Researcher: The starting design is a 77-residue minibinder against a DUF1934 domain-containing protein from Brevibacillus.

Target: MQEVQLSLSIIQKAEGQTDKTDLQMSGKASLRNSSWFLHYKEEIEGAGEVSNIVRINPDSTQLLRQGSLQMKQIFEKGKGTDSLYSSPYGNMQMHTHTRTYKVTYQSEKPIHVFIAYQLWLSGQYVGEFEWDMKIAWD

Starting design: MERRSRSSEETREEFRRLMRRVLTLFMRLIGSGAPIPDEFIALIIYFLSNPEPDEEVIRILRALLEALEEMLRRRRR

This is the structural model for those sequences.
């Protein structure tokens, strides 16, 4: 696994408001079955570590977050995708419509992943998001 | 002409507005990895079943929204 420095920007637009979250962290990257996997952890006060696994392909990305609850989200270029969030209280169907998907490669390694998408939870429209990750390879 | 409170359509619109805001904050909390109390998750799942709203449902949804906003404010520190 290779060390990487990650800069993640998340923009959420809903109800005429824009919210932006910027994160910087160290992670590890590996190539497996023609997909690049990024592993990074976030330390959250009061909640401990949250593990993130990102599987990057030319036309799709999968995001798995593992904390007190587990969430999976799938982005497929130009398509709608479904995933399931399960809890003891029931399930939430996540529907993601990926409007823009761009991965920039340098020397066959991803250096920038940009995803713009719309999200529904169990049929309820949540809003529009941009997920923008820059990857600095060491 | 007797109206008991606001019209059913007005109440449904308020429910949709509040629900969109609640889901927005929920996704921010999930995206940040914040621990979310089990009772909030249960309420969100209940409201996602799209119950017919009345004044009590609206009150509960507003209270949930305020609680989520407070959680986000605490994380800024």
């Amino acid at each position: 696994m290779q060390e990487v420095q990650l800069s993640l920007s998340i923009i959420q637009k809903a109800e005429g408001q824009t919210d932006k979250t910027d994160l910087q962290m160290s992670g590890k990257a590996s190539l497996r079955n023609s997909s690049w996997f990024l592993h990074y952890k976030e330390e959250i006060e009061g909640a401990g570590e949250v593990s993130n696994i990102v599987r990057i392909n030319p036309d799709s990305t999968q995001l798995l977050r593992q904390g007190s609850l587990q969430m999976k989200q799938i982005f497929e270029k130009g398509k709608g995708t479904d995933s399931l969030y399960s809890s003891p209280y029931g399930n939430m169907q996540m529907h993601t419509h990926t409007r823009t998907y761009k991965v920039t490669y340098q020397s066959e390694k991803p250096i920038h992943v940009f995803i713009a998408y719309q999200l529904w939870l169990s049929g309820q429209y949540v809003g529009e998001f941009e997920w923008d990750m820059k990857i600095a390879w060491d | 002409m007797e109206r008991r409170s606001r019209s059913s359509e007005e109440t449904r619109e308020e429910f949709r507005r509040l629900m969109r805001r609640v889901l927005t904050l929920f996704m921010r909390l999930i995206g940040s990895g914040a621990p979310i109390p089990d009772e909030f998750i249960a309420l969100i799942i209940y409201f996602l079943s799209n119950p017919e709203p009345d004044e009590e449902v609206i009150r509960i949804l507003r209270a949930l929204l305020e609680a989520l906003e407070e959680m986000l404010r605490r994380r800024r520190r």

How does it sit?

Modeller: Its first two helices lie against the target's strands and nearby loops. On helix 1, M27 meets the target's hydrophobic M94, L119, L121 and F129, while R20 and R28 form salt bridges with target E15 and D19. Helix 2 covers target Y89, G90 and M92. All structures and binding effects here are computed predictions, not experimental measurements.

Researcher: Binder G31, in helix 1, makes a backbone hydrogen bond to target R65. Judge the G31D mutant: does binding drop?

Modeller: No, predicted binding climbs sharply, and this becomes the parent sequence. D31 packs against target I10 and hydrogen-bonds to Y117 and, through its backbone, W131. The binder's R20 salt bridge is lost, but gaining a side chain that reaches the strands probably outweighs that.

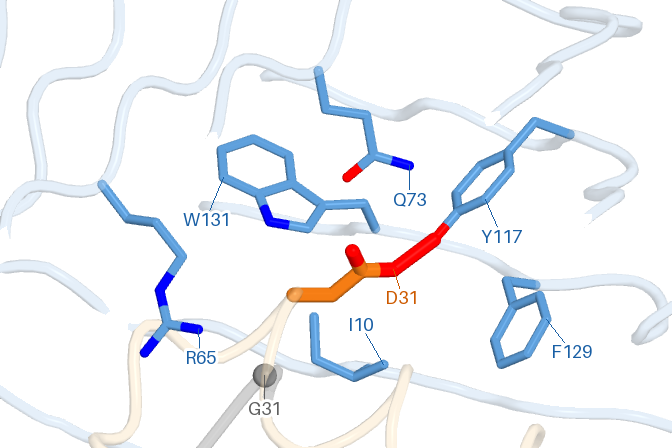
G31D, with the old residue gray, the new one orange, and target I10, R65, Y117 and W131 blue. In every panel, a dashed line is a polar contact in that particular model; the description keeps to bonds found in a majority of the models.

Researcher: Binder R20 grazes target Y125, A34 bonds through its backbone to target R65, and I45 rests on target Y89, G90 and M92. How do R20P, A34V and I45A look together?

Modeller: Very poor; modelled binding deteriorates greatly. All three new residues make only glancing contact. Proline may disrupt helix 1, and alanine removes hydrophobic bulk from helix 2, but this mutant cannot separate their effects.

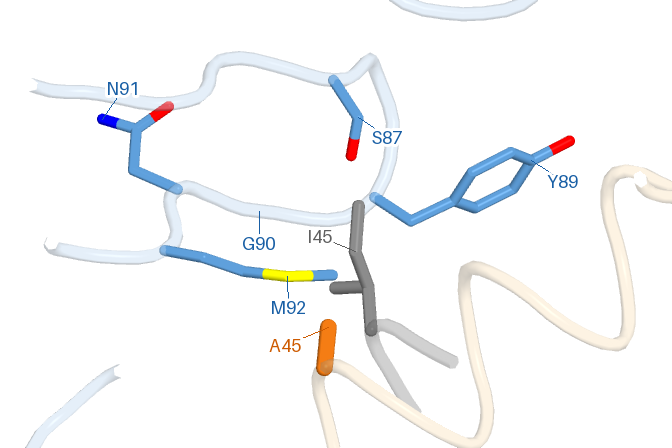
I45A beside target Y89, G90 and M92.

Researcher: Suppose we introduce S32A, I45V and R77Q. Binder S32 has a backbone bond to target Y40, I45 covers the Y89 patch, and terminal R77 contacts target L23, Q24 and E42. What happens to binding?

Modeller: It is predicted to decrease. V45 keeps target G90 and M92 but loses Y89, A32 only brushes the target, and Q77 has no lasting contact. Reduced packing and the lost salt bridge to target E42 could both contribute.

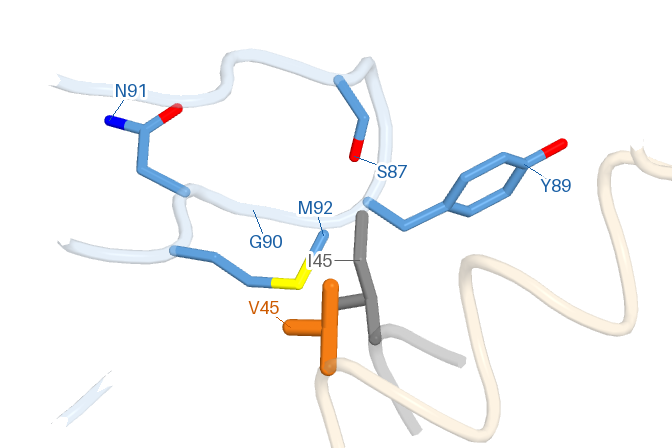
I45V beside target Y89, G90 and M92.

Researcher: Binder D31 touches target I10, Y117 and W131, while R75 and R77 both pair with target E42. Is a mutant with D31F, R75V and R77H tighter or looser than the parent sequence?

Modeller: Looser, by prediction, and the pose shifts. F31 reaches target F129 and makes a backbone bond to R65, but V75 and H77 disengage. The aromatic contact apparently cannot replace the lost polar interactions.

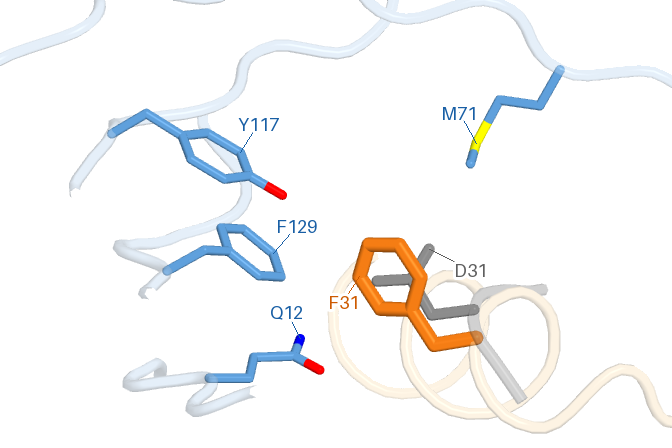
D31F near target Y117 and F129, with the old binder laid onto the new pose.

Researcher: Binder loop residue I36 skims target A47, R65 and S68, and A42 in helix 2 lies against target Y89. What do I36P and A42Y do to the strength of the complex?

Modeller: They strengthen it in the model, and both carry forward. Y42 stays on target Y89, P36 has no stable contact, and the pose shifts, bringing binder F26 and I30 onto target Y85. Proline may stiffen the loop, or tyrosine may pack better.

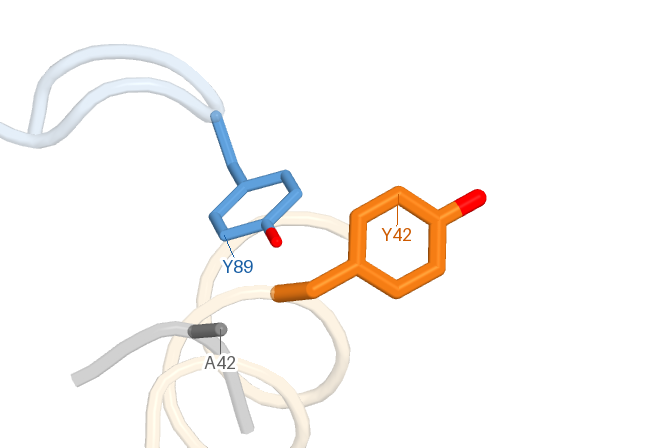
A42Y beside target Y89.

Researcher: Binder M27 sits against target L119, L121 and F129. Judge M27Y: does binding drop?

Modeller: Yes, predicted binding drops steeply. No reliable pose emerges, so the new contacts are unknown. A rigid, bulky ring probably cannot fit where flexible methionine does.

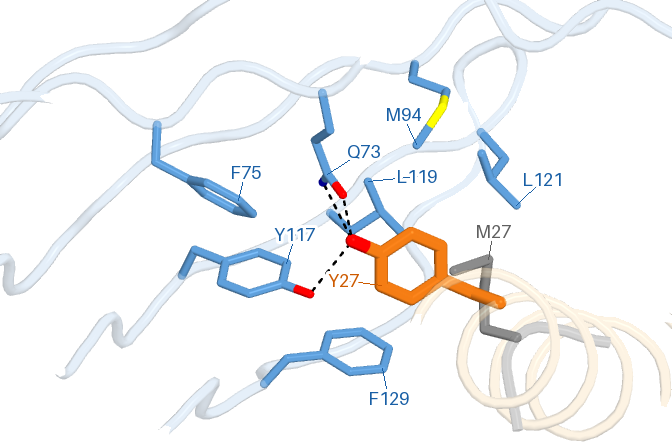
M27Y with target L119, L121 and F129.

Researcher: Binder T24 hydrogen-bonds to target Q12 and V126. In the loop, A34 lightly touches target I44 and A47, and P35 rests on target S68 and L69. How do T24I, A34I and P35H look?

Modeller: Promising: computed binding improves, and all three join the parent sequence. I24 keeps the backbone bond to target Q12 and packs against A14, E15 and V126. H35 hydrogen-bonds to target Y85 and the S68 backbone, while I34 makes little contact. The gain may come from positions 24 and 35, though neither is isolated.

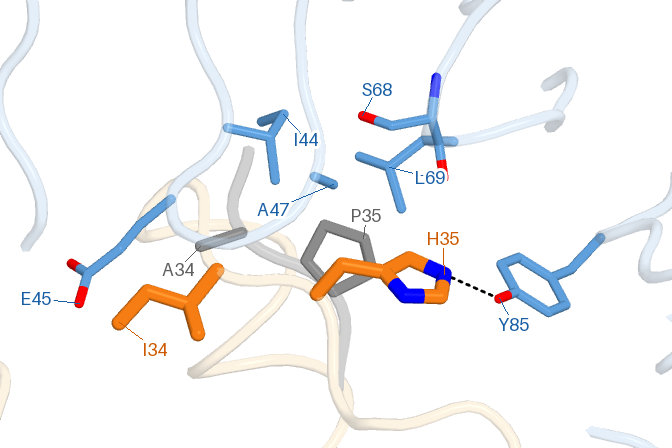
P35H and A34I among target I44, E45, A47, S68, L69 and Y85.

Researcher: Binder I45 still covers target Y89, G90 and M92. If I45A goes in alone, what happens to binding?

Modeller: Expected binding decreases. A45 retains only target G90, which suggests that a larger hydrophobic side chain is needed to span this patch.

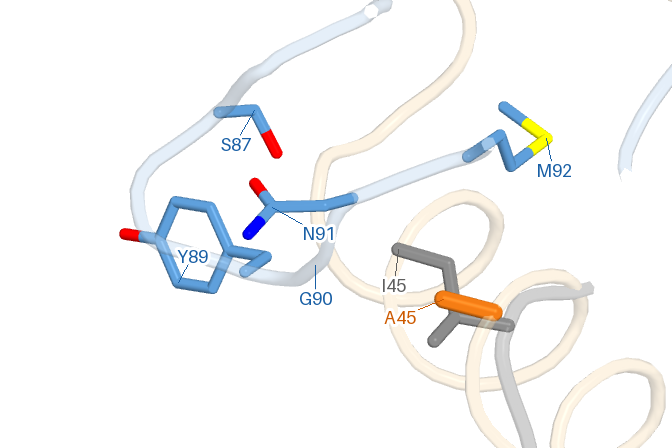
I45A near target Y89, G90 and M92.

Researcher: On helix 1, R20 lies against target Y125 and bonds to its backbone, and binder L23 contacts target L121 and Q124. Is the mutant with R20H and L23M tighter or looser?

Modeller: Much looser, in the prediction. Yet H20 bonds to the backbone of target Y125 and V126, and M23 keeps both of leucine's partners. The contacts do not explain the loss.

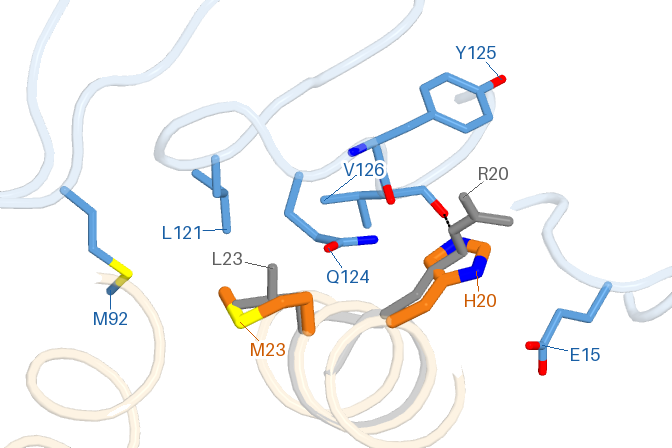
R20H and L23M near target L121, Q124, Y125 and V126.

Researcher: Binder L23 meets target L121 and Q124, D38 touches target Y89, and R76 pairs with target D19. What do L23Y, D38N and R76Y do to the complex?

Modeller: They greatly weaken it in the model, leaving no dependable pose. Crowding at position 23 or loss of the salt bridge could be responsible.

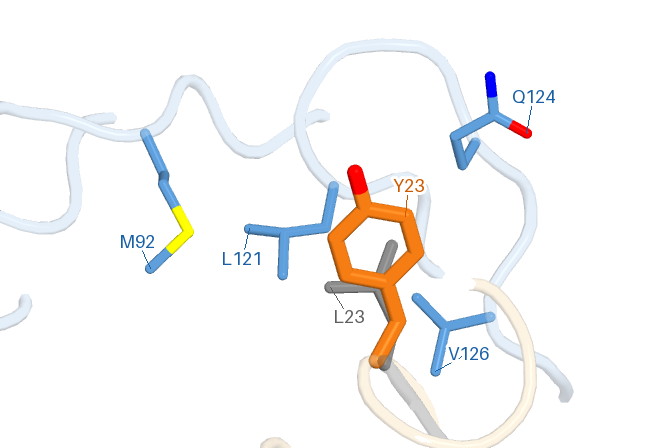
L23Y with target M92, L121, Q124 and V126.

Researcher: Binder I41, in helix 2, only just reaches target Y85 and S87. Judge I41V: does binding drop?

Modeller: No, predicted binding holds steady, and the parent sequence keeps I41. Valine grazes the same residues plus target Y89, so the missing methyl group seems to matter little.

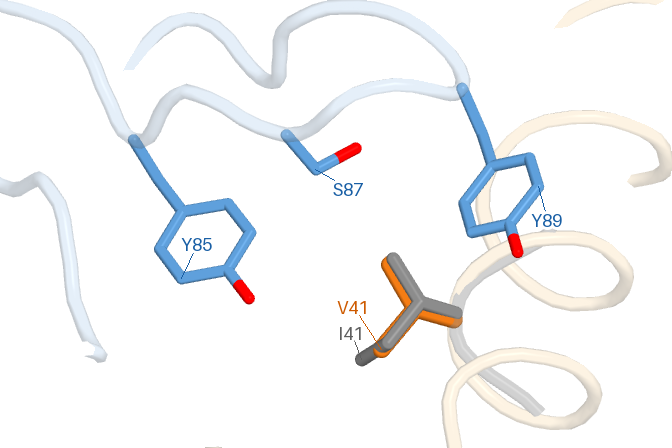
I41V near target Y85, S87 and Y89.

Researcher: Binder G33 shares a backbone hydrogen bond with target E45, Y42 lies on target Y89, and S49 has no regular partner. How do G33N, Y42A and S49N look?

Modeller: Promising: modelled binding improves, and all three are kept. N33 preserves the backbone bond, adds hydrogen bonds to target E42 and R65, and packs against target I44. An amide can both donate and accept hydrogen bonds, which plausibly suits those opposite charges. A42 still touches target Y89 and N49 stays free, so N33 is the likeliest contributor, though unproven.

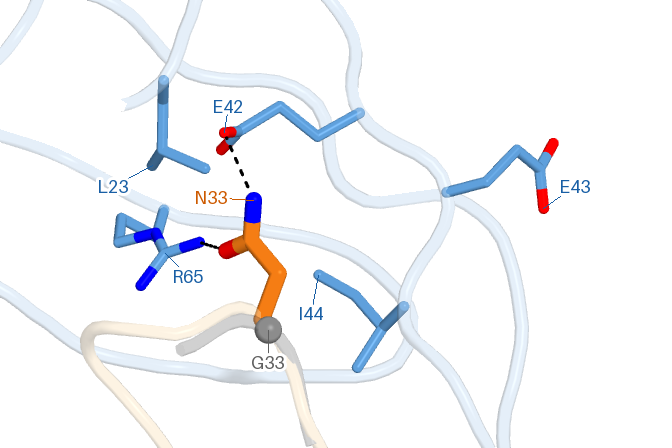
G33N among target E42, I44 and R65.

Researcher: Now take R16E, M27Q and I30V, all in helix 1. R16 brushes target Q124, M27 meets target L119, L121 and F129, and I30 touches target L69. What happens to binding?

Modeller: Predicted binding stays put, as does the parent sequence. E16 loses contact, Q27 keeps target L119 and F129 and hydrogen-bonds to Y85, and V30 contacts target R65 and Y85. Glutamine's methionine-like shape may let it fit, though the mutations could offset one another.

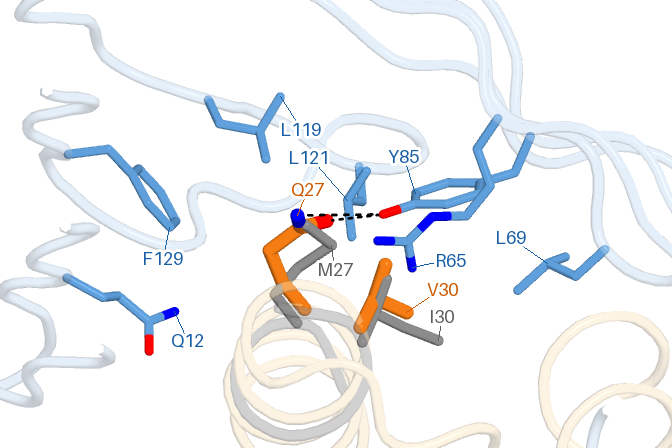
M27Q and I30V near target R65, Y85, L119 and F129.

Researcher: Binder R28 contacts target Q12 and D19, I30 rests on target L69, and binder I44 on target M92. Do R28T, I30Y and I44M make a tighter or looser binder?

Modeller: Looser, as computed. T28 and M44 keep their partners, and Y30 reaches target R65 and M71. Contacts lost elsewhere also vanish in the previous, neutral mutant, so the cause is unclear.

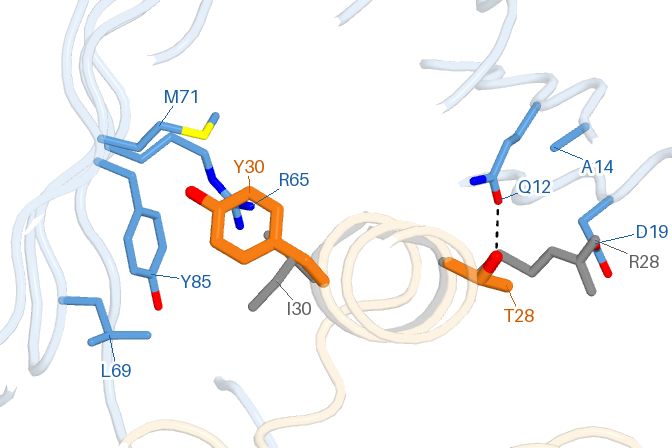
R28T and I30Y near target Q12, D19, R65 and M71.

Researcher: Binder M27 sits on target L119, L121 and F129, and S32 hydrogen-bonds to target T21. What do M27Q and S32A do to the complex?

Modeller: The prediction is that they weaken it. Q27 again bonds to target Y85, but A32 loses the bond to T21, and binder N33 loses its backbone bond to target E45. Since M27Q also appears in a neutral mutant, suspicion falls on removing serine's hydroxyl.

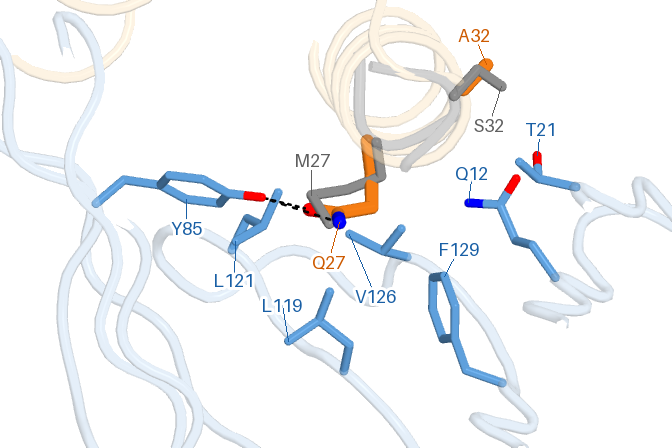
M27Q and S32A near target T21, Y85, L119 and F129.

Researcher: Binder R21 bonds to target E15 and Q17, F26 nestles against target Y85, M92 and L121, and R28 hydrogen-bonds to target Q12. Judge R21Y, F26Y and R28K together: does binding drop?

Modeller: Yes, predicted binding drops a long way. Y21 touches target E15 without a salt bridge, Y26 hydrogen-bonds to target Y85 but leaves M92 and L121, and K28 loses the bond to target Q12. These losses along helix 1 probably add up.

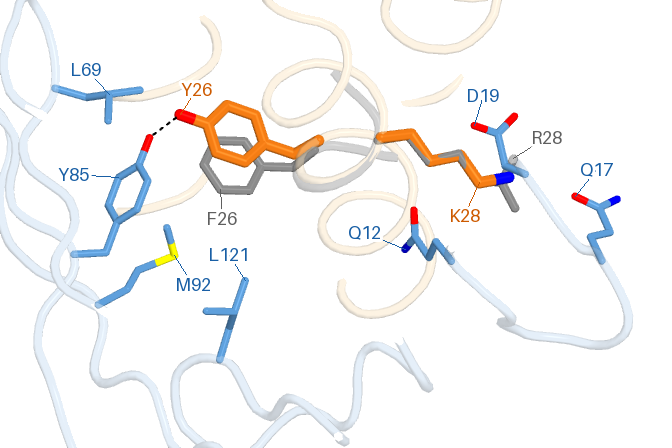
R28K and F26Y near target Q12, D19, Y85, M92 and L121.

Researcher: Which design is best overall?

Modeller: The one carrying T24I, G31D, G33N, A34I, P35H, I36P and S49N, with position 42 back at alanine. It is predicted to bind far better than the start, with a confidently modelled interface.

Final design: MERRSRSSEETREEFRRLMRRVLILFMRLIDSNIHPPDEFIALIIYFLNNPEPDEEVIRILRALLEALEEMLRRRRR

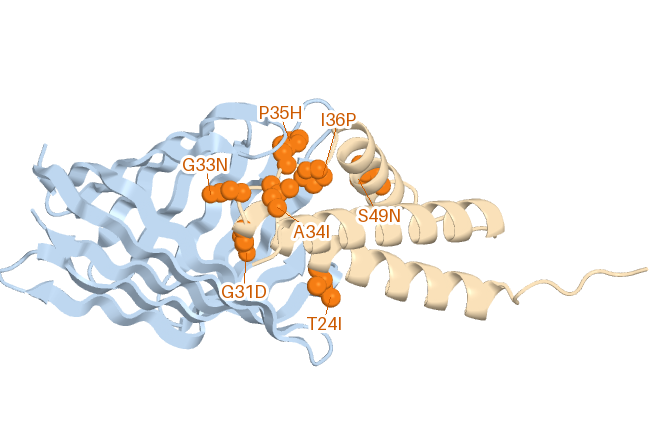
The final complex, with the target pale blue, the binder pale orange, and side chains that differ from the start as orange spheres.

Researcher: What does this target want from a binder?

Modeller: The predictions favor a hydrophobic centre: binder L23, F26 and flexible M27 over target M92, L119, L121 and F129, I24 beside target V126, and a full-sized I45 across target Y89, G90 and M92.

Around it, they favor polar side chains. Aspartate at binder position 31 is the only gain traced to a single mutation, although in the final model it keeps just its packing against target I10. Binder S32 and N33 supply hydrogen bonds to target T21, E42 and R65, H35 holds the loop against target E45 and A47, and arginines at 20, 21, 28 and 75 face the target's acidic E15 and D19.

They disfavor tyrosine at binder position 27 and alanine at 45. On the less direct evidence of combined mutations, they also argue against replacing binder R20 or L23, removing the S32 hydroxyl, or giving up arginines that form salt bridges.